# Side-chain swaps in a minibinder against RuvC

The target was the crossover junction endodeoxyribonuclease RuvC from Planctomycetota.

Target sequence: MRILGIDPGTRVCGYAVIEVNGPDARAVDYGVVRAGGDSLARRLQAVHDGLRTIIDRFGPGVAALEGAFFGKNALSALKIGEGRGVALLAAAEGGLEVIEYAPAEVKKAVTGNGRAQKGQVQQMVRVLLNLPEIPQPEDAADALAIALCHFHRLPR

Starting binder: MIEGKSKEELFSDIIELLEKDNSEWSRRLARVVKAKYSKGRMSKKAAAELLELVEEIIKEQKQ

Predicted starting complex, target first:
């Protein structure tokens, strides 16, 4: 079974595909979709097309997406929504079930602490997936954590 | 740590610590670690790093 984790964004979108075999999980591929271009519409198109390519190539059965946590900044909330909307669209087109996790849920599933520091999350991701280094860039590490969150929520 | 402990001793220390903590997270992590160790997917360096990380996390949960 393969899980796609998505850390959405309009310029950089993190992705991670993990394979689950019972109590074990392995990284299949991870990285980022980098969207260039002068306009938001072109960048959203690039993110969408990149995610579609990943879905078609790796054939995940489910997508895990980090749910929105909005502060008081309306502009940040809008940008989060744009990236999330593109990711949701790409997953739906691929026929994927989409599960959303709050940021604290991701941290708690990976480290047992919903207020864990980013470094603790990154180190746990590295060890759990037997990676030689902390995954780079940070957006890819975040996507791996989101995928692992779904892994830890799977029934036994 | 790697210092003076075998991979087997580090693994046992991790499992003992997680079982004493006995949270839902600790129980799930113990199953994952056991699976990786039995499949030969846990190096001595990774085990040492995991032990330190788990100790730190559990200590912080007490605050």

All structures and binding effects described here came from computation, and none was measured.

## Lysine 36 to valine, lysine 39 to histidine, alanine 46 to lysine, leucine 50 to phenylalanine

For these four swaps in the binder, the model expected binding to fall sharply. Both original lysines had formed salt bridges with target Asp24, Leu50 had rested against target Met124 and Val127, and Ala46 had only grazed that valine. The new design could not be placed reliably. Lost charge pairing and crowding by the phenylalanine were both plausible causes, and the starting binder remained the incumbent.

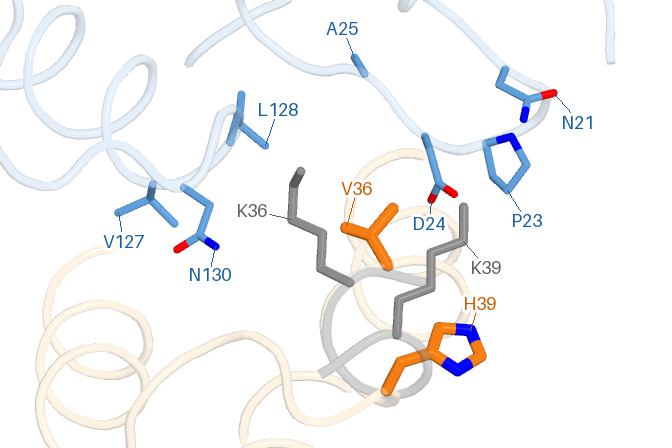
Lysine 36 to valine and lysine 39 to histidine, with old side chains in gray, new ones in orange, and target residues including Asp24 and Leu128 in blue. Here and below, any dashes link polar atoms that lie close in one sampled model; the text follows the consensus of the predictions, so the two can differ.

## Lysine 36 to arginine

Owing to the swap of lysine 36 to arginine, the predicted complex strengthened. Arginine preserved the salt bridge to target Asp24 and the hydrogen bond to the Leu128 backbone, exchanged a backbone bond to Ala25 for one to Val127, and leaned on Asn130. Its broad, positively charged tip probably suited this cluster of oxygen atoms, although binder Arg41 lost its own bridge to Asp24. This design became the incumbent.

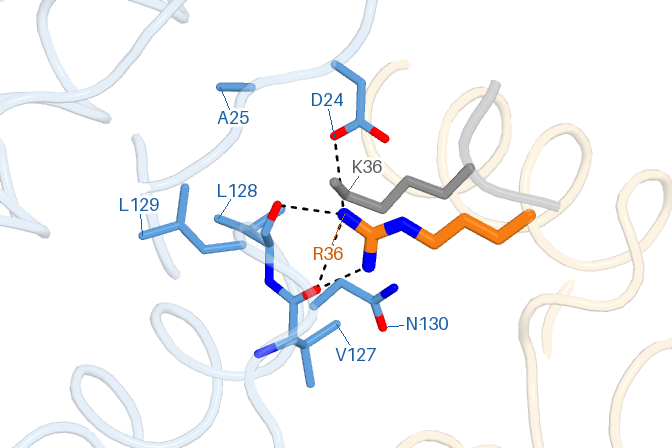
Lysine 36 to arginine, beside target Asp24, Val127, Leu128 and Asn130.

## Tryptophan 25 to serine

Predicted affinity after tryptophan 25 to serine was reduced. The tryptophan had covered target Val110, Thr111, Gly112 and Met124 and hydrogen-bonded to the Val110 backbone. With serine the binder shifted, the small side chain meeting target Lys108 and the Gly112 backbone, and binder Arg36 lost its salt bridge. The large ring appeared to hold the binder in position, and it was retained.

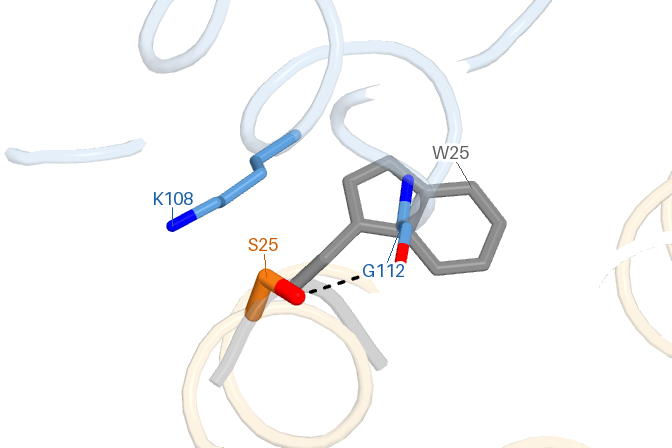
Tryptophan 25 to serine near target Lys108 and Gly112, with the old binder overlaid on the new pose.

## Leucine 53 to glutamate

For leucine 53 to glutamate, the model expected a steep fall in binding. Leu53, in the binder's third helix, had lain against target Gln123 and Met124, whereas the glutamate design had no dependable binding position. Pressing a carboxylate against a largely nonpolar patch probably stripped it of water without supplying a charged partner. Leucine stayed.

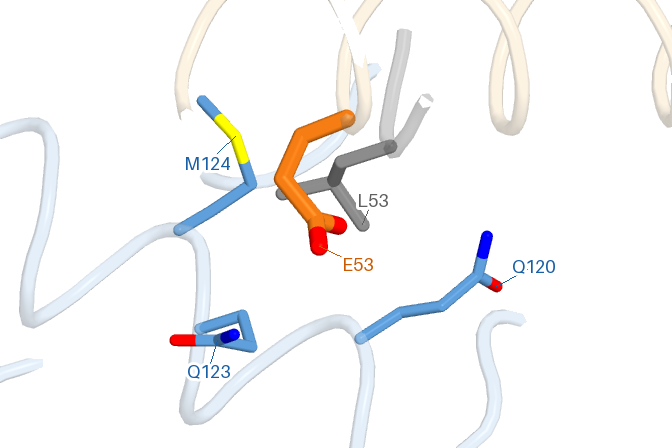
Leucine 53 to glutamate, with target Gln120, Gln123 and Met124.

## Arginine 36 to methionine

With arginine 36 changed to methionine, the modelled complex weakened. Methionine touched target Leu128 but could not reproduce the salt bridge to Asp24 or the backbone hydrogen bonds. Binder Arg41 regained its bridge to Asp24, without making up the difference. Length alone therefore seemed insufficient at position 36, and the incumbent kept arginine.

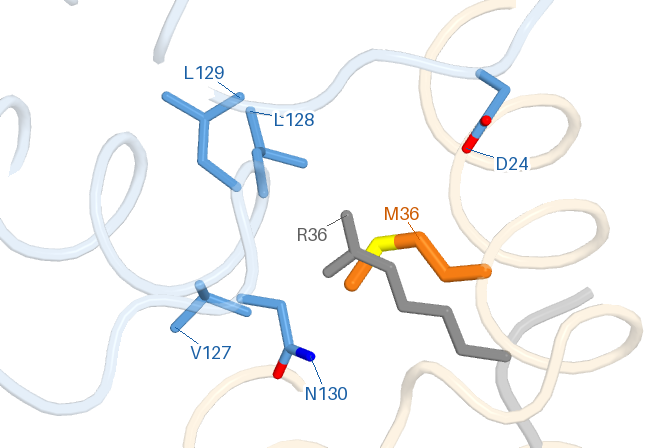
Arginine 36 to methionine, near target Asp24, Val127 and Leu128.

## Isoleucine 57 to methionine

Computed affinity after isoleucine 57 to methionine improved. This third-helix position kept its contacts with target Thr111 and Met124 and now also reached Gln120, which gained a hydrogen bond from binder Glu56. The longer side chain, unbranched near the backbone, may have followed the surface more closely. The swap was carried forward.

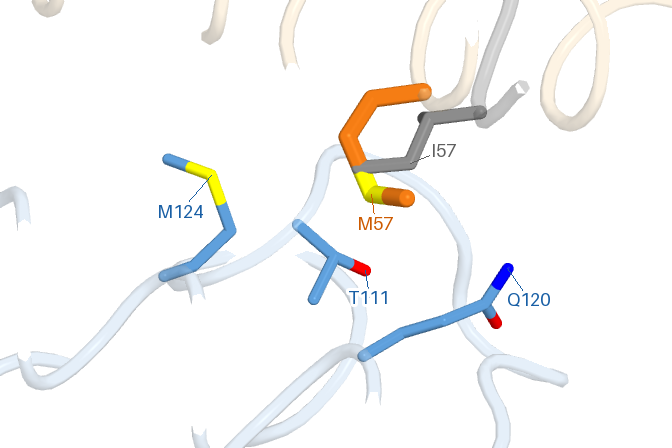
Isoleucine 57 to methionine, among target Thr111, Gln120 and Met124.

## Methionine 57 to leucine

For methionine 57 to leucine, the model expected binding to hold. Leucine likewise met target Thr111, Gln120 and Met124, suggesting that nonpolar reach mattered more than the sulfur atom. Binder Glu56 lost its hydrogen bond, while binder Gln61 recovered one to the backbone of target Gly112. The incumbent kept methionine.

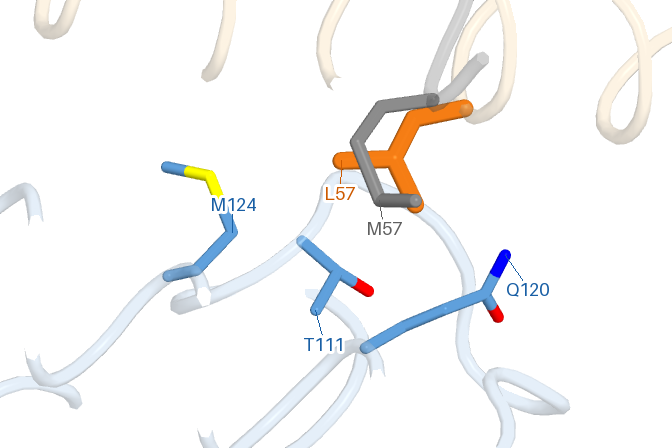
Methionine 57 to leucine, among target Thr111, Gln120 and Met124.

## Valine 32 to leucine

Owing to the swap of valine 32 to leucine, the predicted complex grew stronger. From the binder's second helix, valine had only skimmed target Pro23 and Asp24. Leucine settled against Asp24, as did binder Arg36, which drew away from target Asn130. The extra carbon plausibly closed a small gap, and this design became the incumbent.

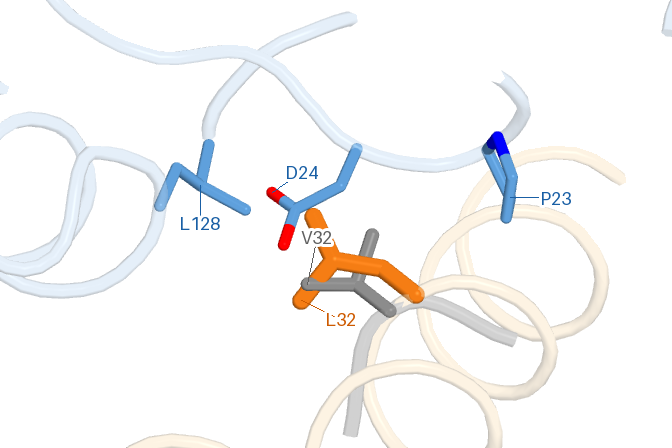
Valine 32 to leucine, with target Pro23, Asp24 and Leu128.

## Methionine 42 to glutamate

Predicted affinity after methionine 42 to glutamate was greatly reduced. Met42, in a binder loop, had made no lasting contact with the target, and glutamate added a hydrogen bond to target Asn130. The contacts thus did not explain the loss. Methionine may have supported the binder's own fold, and it was retained.

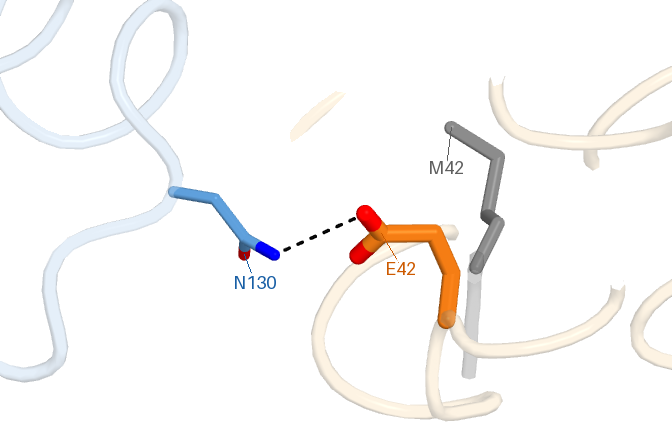
Methionine 42 to glutamate, beside target Asn130.

## Arginine 28 to asparagine, arginine 36 to glutamate, glutamate 49 to alanine, glutamate 56 to aspartate

For this combination, the model expected binding to drop heavily. Arg28 had hydrogen-bonded to target Phe151, His152 and Leu154, and Glu56 to target Gln120, while Arg36 and Glu49 had paired with target Asp24 and Arg126, respectively. No trustworthy arrangement emerged after the swaps. Repulsion between Glu36 and target Asp24 was a reasonable suspect, but was not isolated. The incumbent stood.

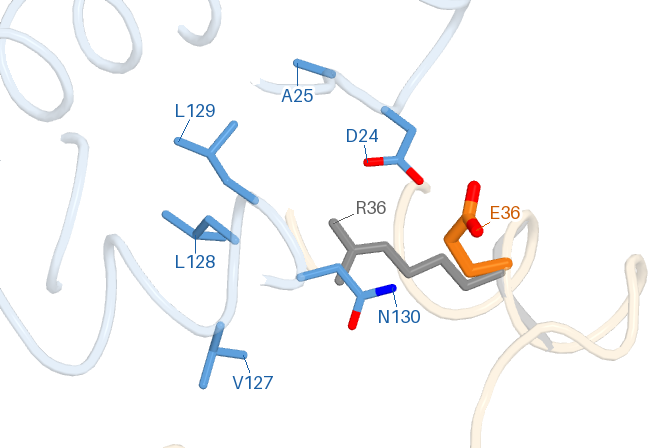
Arginine 36 to glutamate near target Asp24 and Leu128, with the variant overlaid on the earlier design's pose.

## Arginine 28 to asparagine, arginine 36 to tyrosine, leucine 50 to tyrosine, leucine 53 to arginine

Under these swaps, the modelled complex weakened severely. Leu50 had contacted target Val127, and Leu53 had spanned target Gln123, Met124 and Val127. The design replaced them with bulkier, more polar groups and also removed the arginines that engaged target His152 and Asp24. Its placement was too uncertain to reveal new contacts, and no swap could be singled out. None was kept.

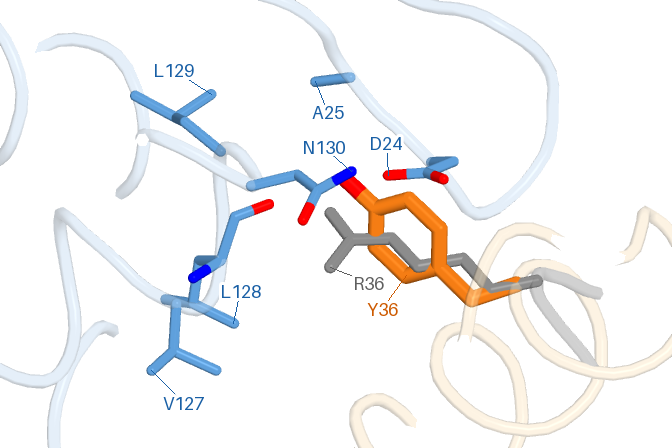
Arginine 36 to tyrosine near target Asp24 and Val127, with the variant superimposed on the earlier design's pose.

## Alanine 46 to aspartate

Computed affinity after alanine 46 to aspartate was essentially unchanged. Alanine had no consistent partner on the target, and aspartate only brushed target Asn130. This third-helix site seemed exposed enough to accept a charge at little cost. The incumbent kept alanine.

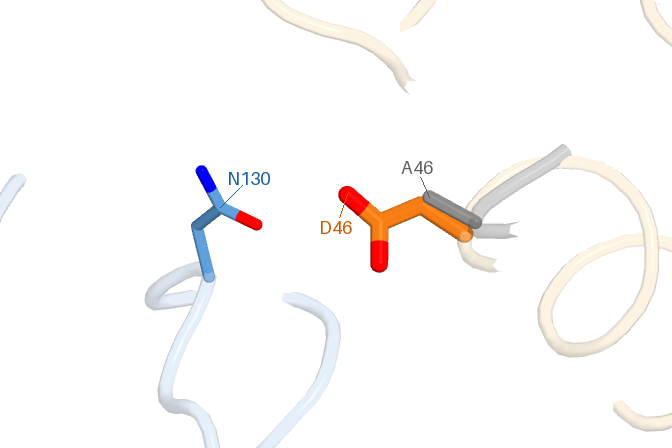
Alanine 46 to aspartate, beside target Asn130.

## Arginine 28 to asparagine

For arginine 28 to asparagine alone, binding was expected to stay about level. Asparagine gave up the hydrogen bonds to target Phe151, His152 and Leu154, but remained against His152 and bonded to Arg156. One polar arrangement apparently substituted for another, so this swap was unlikely by itself to explain the earlier combined losses. The incumbent was unchanged.

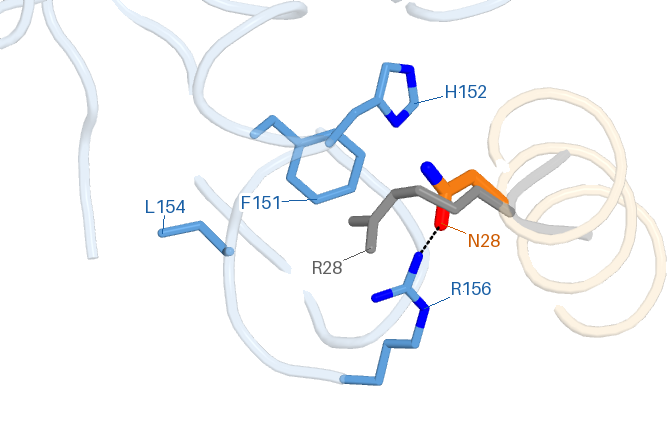
Arginine 28 to asparagine, with target Phe151, His152, Leu154 and Arg156.

## Arginine 28 to asparagine, leucine 29 to threonine, arginine 36 to lysine, alanine 46 to aspartate

Owing to these swaps together, the predicted complex strengthened. Asn28 again bonded to target Arg156, and Thr29, like the leucine before it, made only glancing contact. The restored Lys36 kept the bridge to target Asp24 and hydrogen-bonded to Asn130 and the backbones of Ala25 and Leu128. Asp46 now formed a salt bridge with target Arg126, and binder Leu32 gained contacts with target Leu128 and Phe151.

Separately, Asn28 and Asp46 had been neutral and lysine had trailed arginine, so the benefit may have depended on the combination, although Thr29 was never tested alone. All four swaps entered the incumbent.

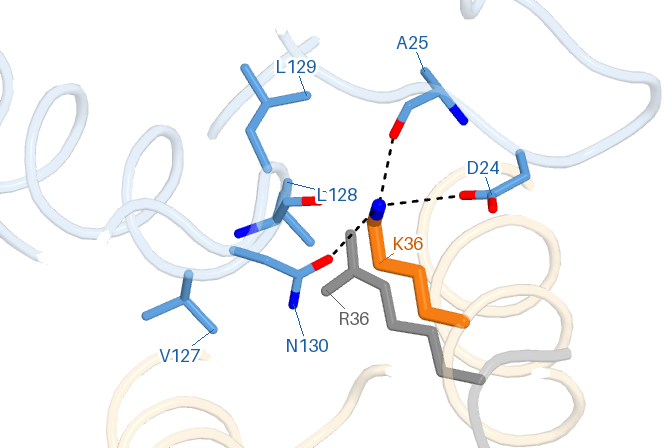
Arginine 36 to lysine, with target Asp24, Ala25, Leu128 and Asn130.

## Methionine 57 to leucine in the revised incumbent

Predicted affinity after methionine 57 to leucine was again about the same. Methionine now touched only target Thr111 and Gln120. Leucine added Met124, but binder Glu56 lost its hydrogen bond to target Gln120, and the two effects may have cancelled. Methionine stayed.

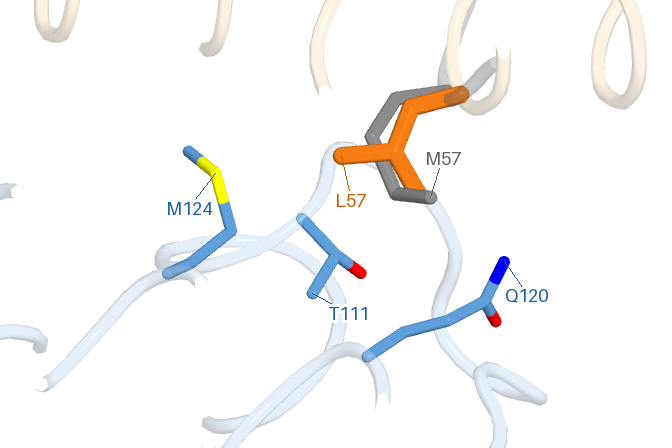
Methionine 57 to leucine, facing target Thr111, Gln120 and Met124.

## Arginine 31 to isoleucine, lysine 39 to leucine, glutamate 49 to lysine, glutamate 60 to aspartate

For this set, the model expected binding to hold. Ile31 stayed against target Pro23 and Arg156 while removing a positive charge from beside that arginine. Leu39 and Lys49 forfeited salt bridges to target Asp24 and Arg126 but still touched the target, and Asp60 preserved the hydrogen bond to target Gln120. Relief of repulsion may have offset the losses, or those bridges may have contributed little. The swaps were not adopted.

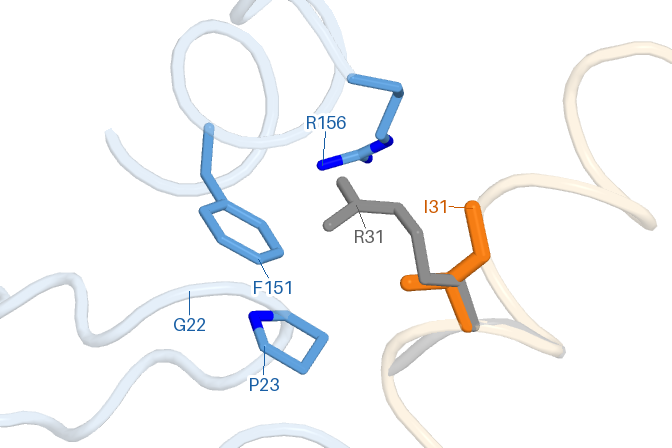
Arginine 31 to isoleucine, near target Pro23, Phe151 and Arg156.

## Glutamate 52 to arginine

With glutamate 52 changed to arginine, the modelled complex stayed about as stable as before. Neither side chain engaged the target consistently, which probably explained why a charge reversal was tolerated right next to the sensitive binder Leu53. Glutamate was retained.

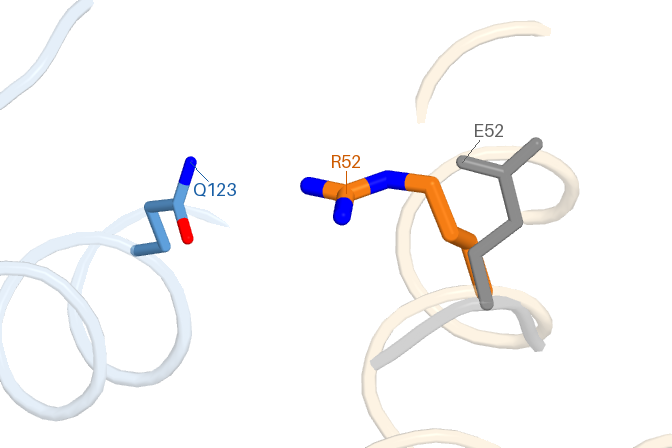
Glutamate 52 to arginine, with target Gln123.

## Asparagine 28 to aspartate, arginine 31 to leucine, lysine 36 to arginine, methionine 57 to valine

Computed affinity after these swaps was sharply reduced. Asp28 lost the hydrogen bond to target Arg156, Leu31 lost contact with target Pro23, and the shorter Val57 no longer reached target Gln120. Arg36 bonded to the backbone of target Val127 but made no bridge to Asp24, and binder Lys39 and Asp46 lost their salt bridges too. Since arginine at 36 had helped earlier, its value seemed to depend on its surroundings, and no single swap could be blamed. The incumbent stood.

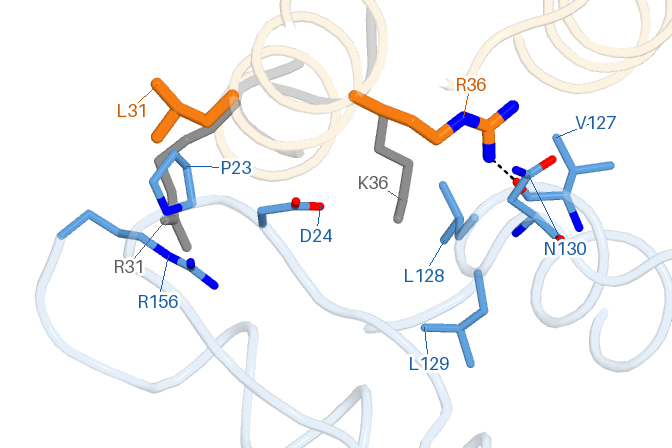
Lysine 36 to arginine and arginine 31 to leucine, with target Pro23, Asp24, Val127, Asn130 and Arg156.

## The resulting binder and what the predictions favored

Best design overall: MIEGKSKEELFSDIIELLEKDNSEWSRNTARLVKAKYSKGRMSKKDAAELLELVEEMIKEQKQ

Its predicted binding was far better than that of the starting binder, and its interface was modelled with confidence. It carried arginine 28 to asparagine, leucine 29 to threonine, valine 32 to leucine, alanine 46 to aspartate and isoleucine 57 to methionine, with position 36 back at lysine.

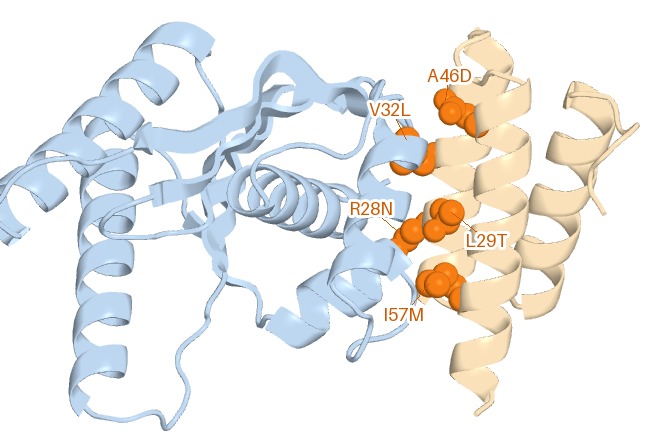
The whole final complex, with the target in pale blue, the binder in pale orange and side chains that differ from the start as orange spheres.

The predictions favored a nonpolar core in the interface: a large aromatic at binder position 25 over target Val110 to Gly112, and leucines at 50 and 53 around target Met124, though position 50 was never varied alone. Extra reach helped at two sites. Leucine outperformed valine at 32, and at 57 methionine outperformed isoleucine, with leucine serving about as well as methionine.

Around that core, they favored a positive hydrogen-bond donor at binder position 36, between target Asp24 and the backbone near Leu128, with the choice of lysine or arginine apparently depending on context. Arginine or asparagine at 28 suited target His152, and aspartate at 46 could pair with target Arg126. Binder positions 31, 39, 49 and 60 tolerated a joint change, and 52 tolerated a charge reversal.

The predictions disfavored shrinking binder Trp25 to serine, removing the positive charge at 36, and putting glutamate in place of either Leu53 or Met42, even though that methionine had no regular contact with the target.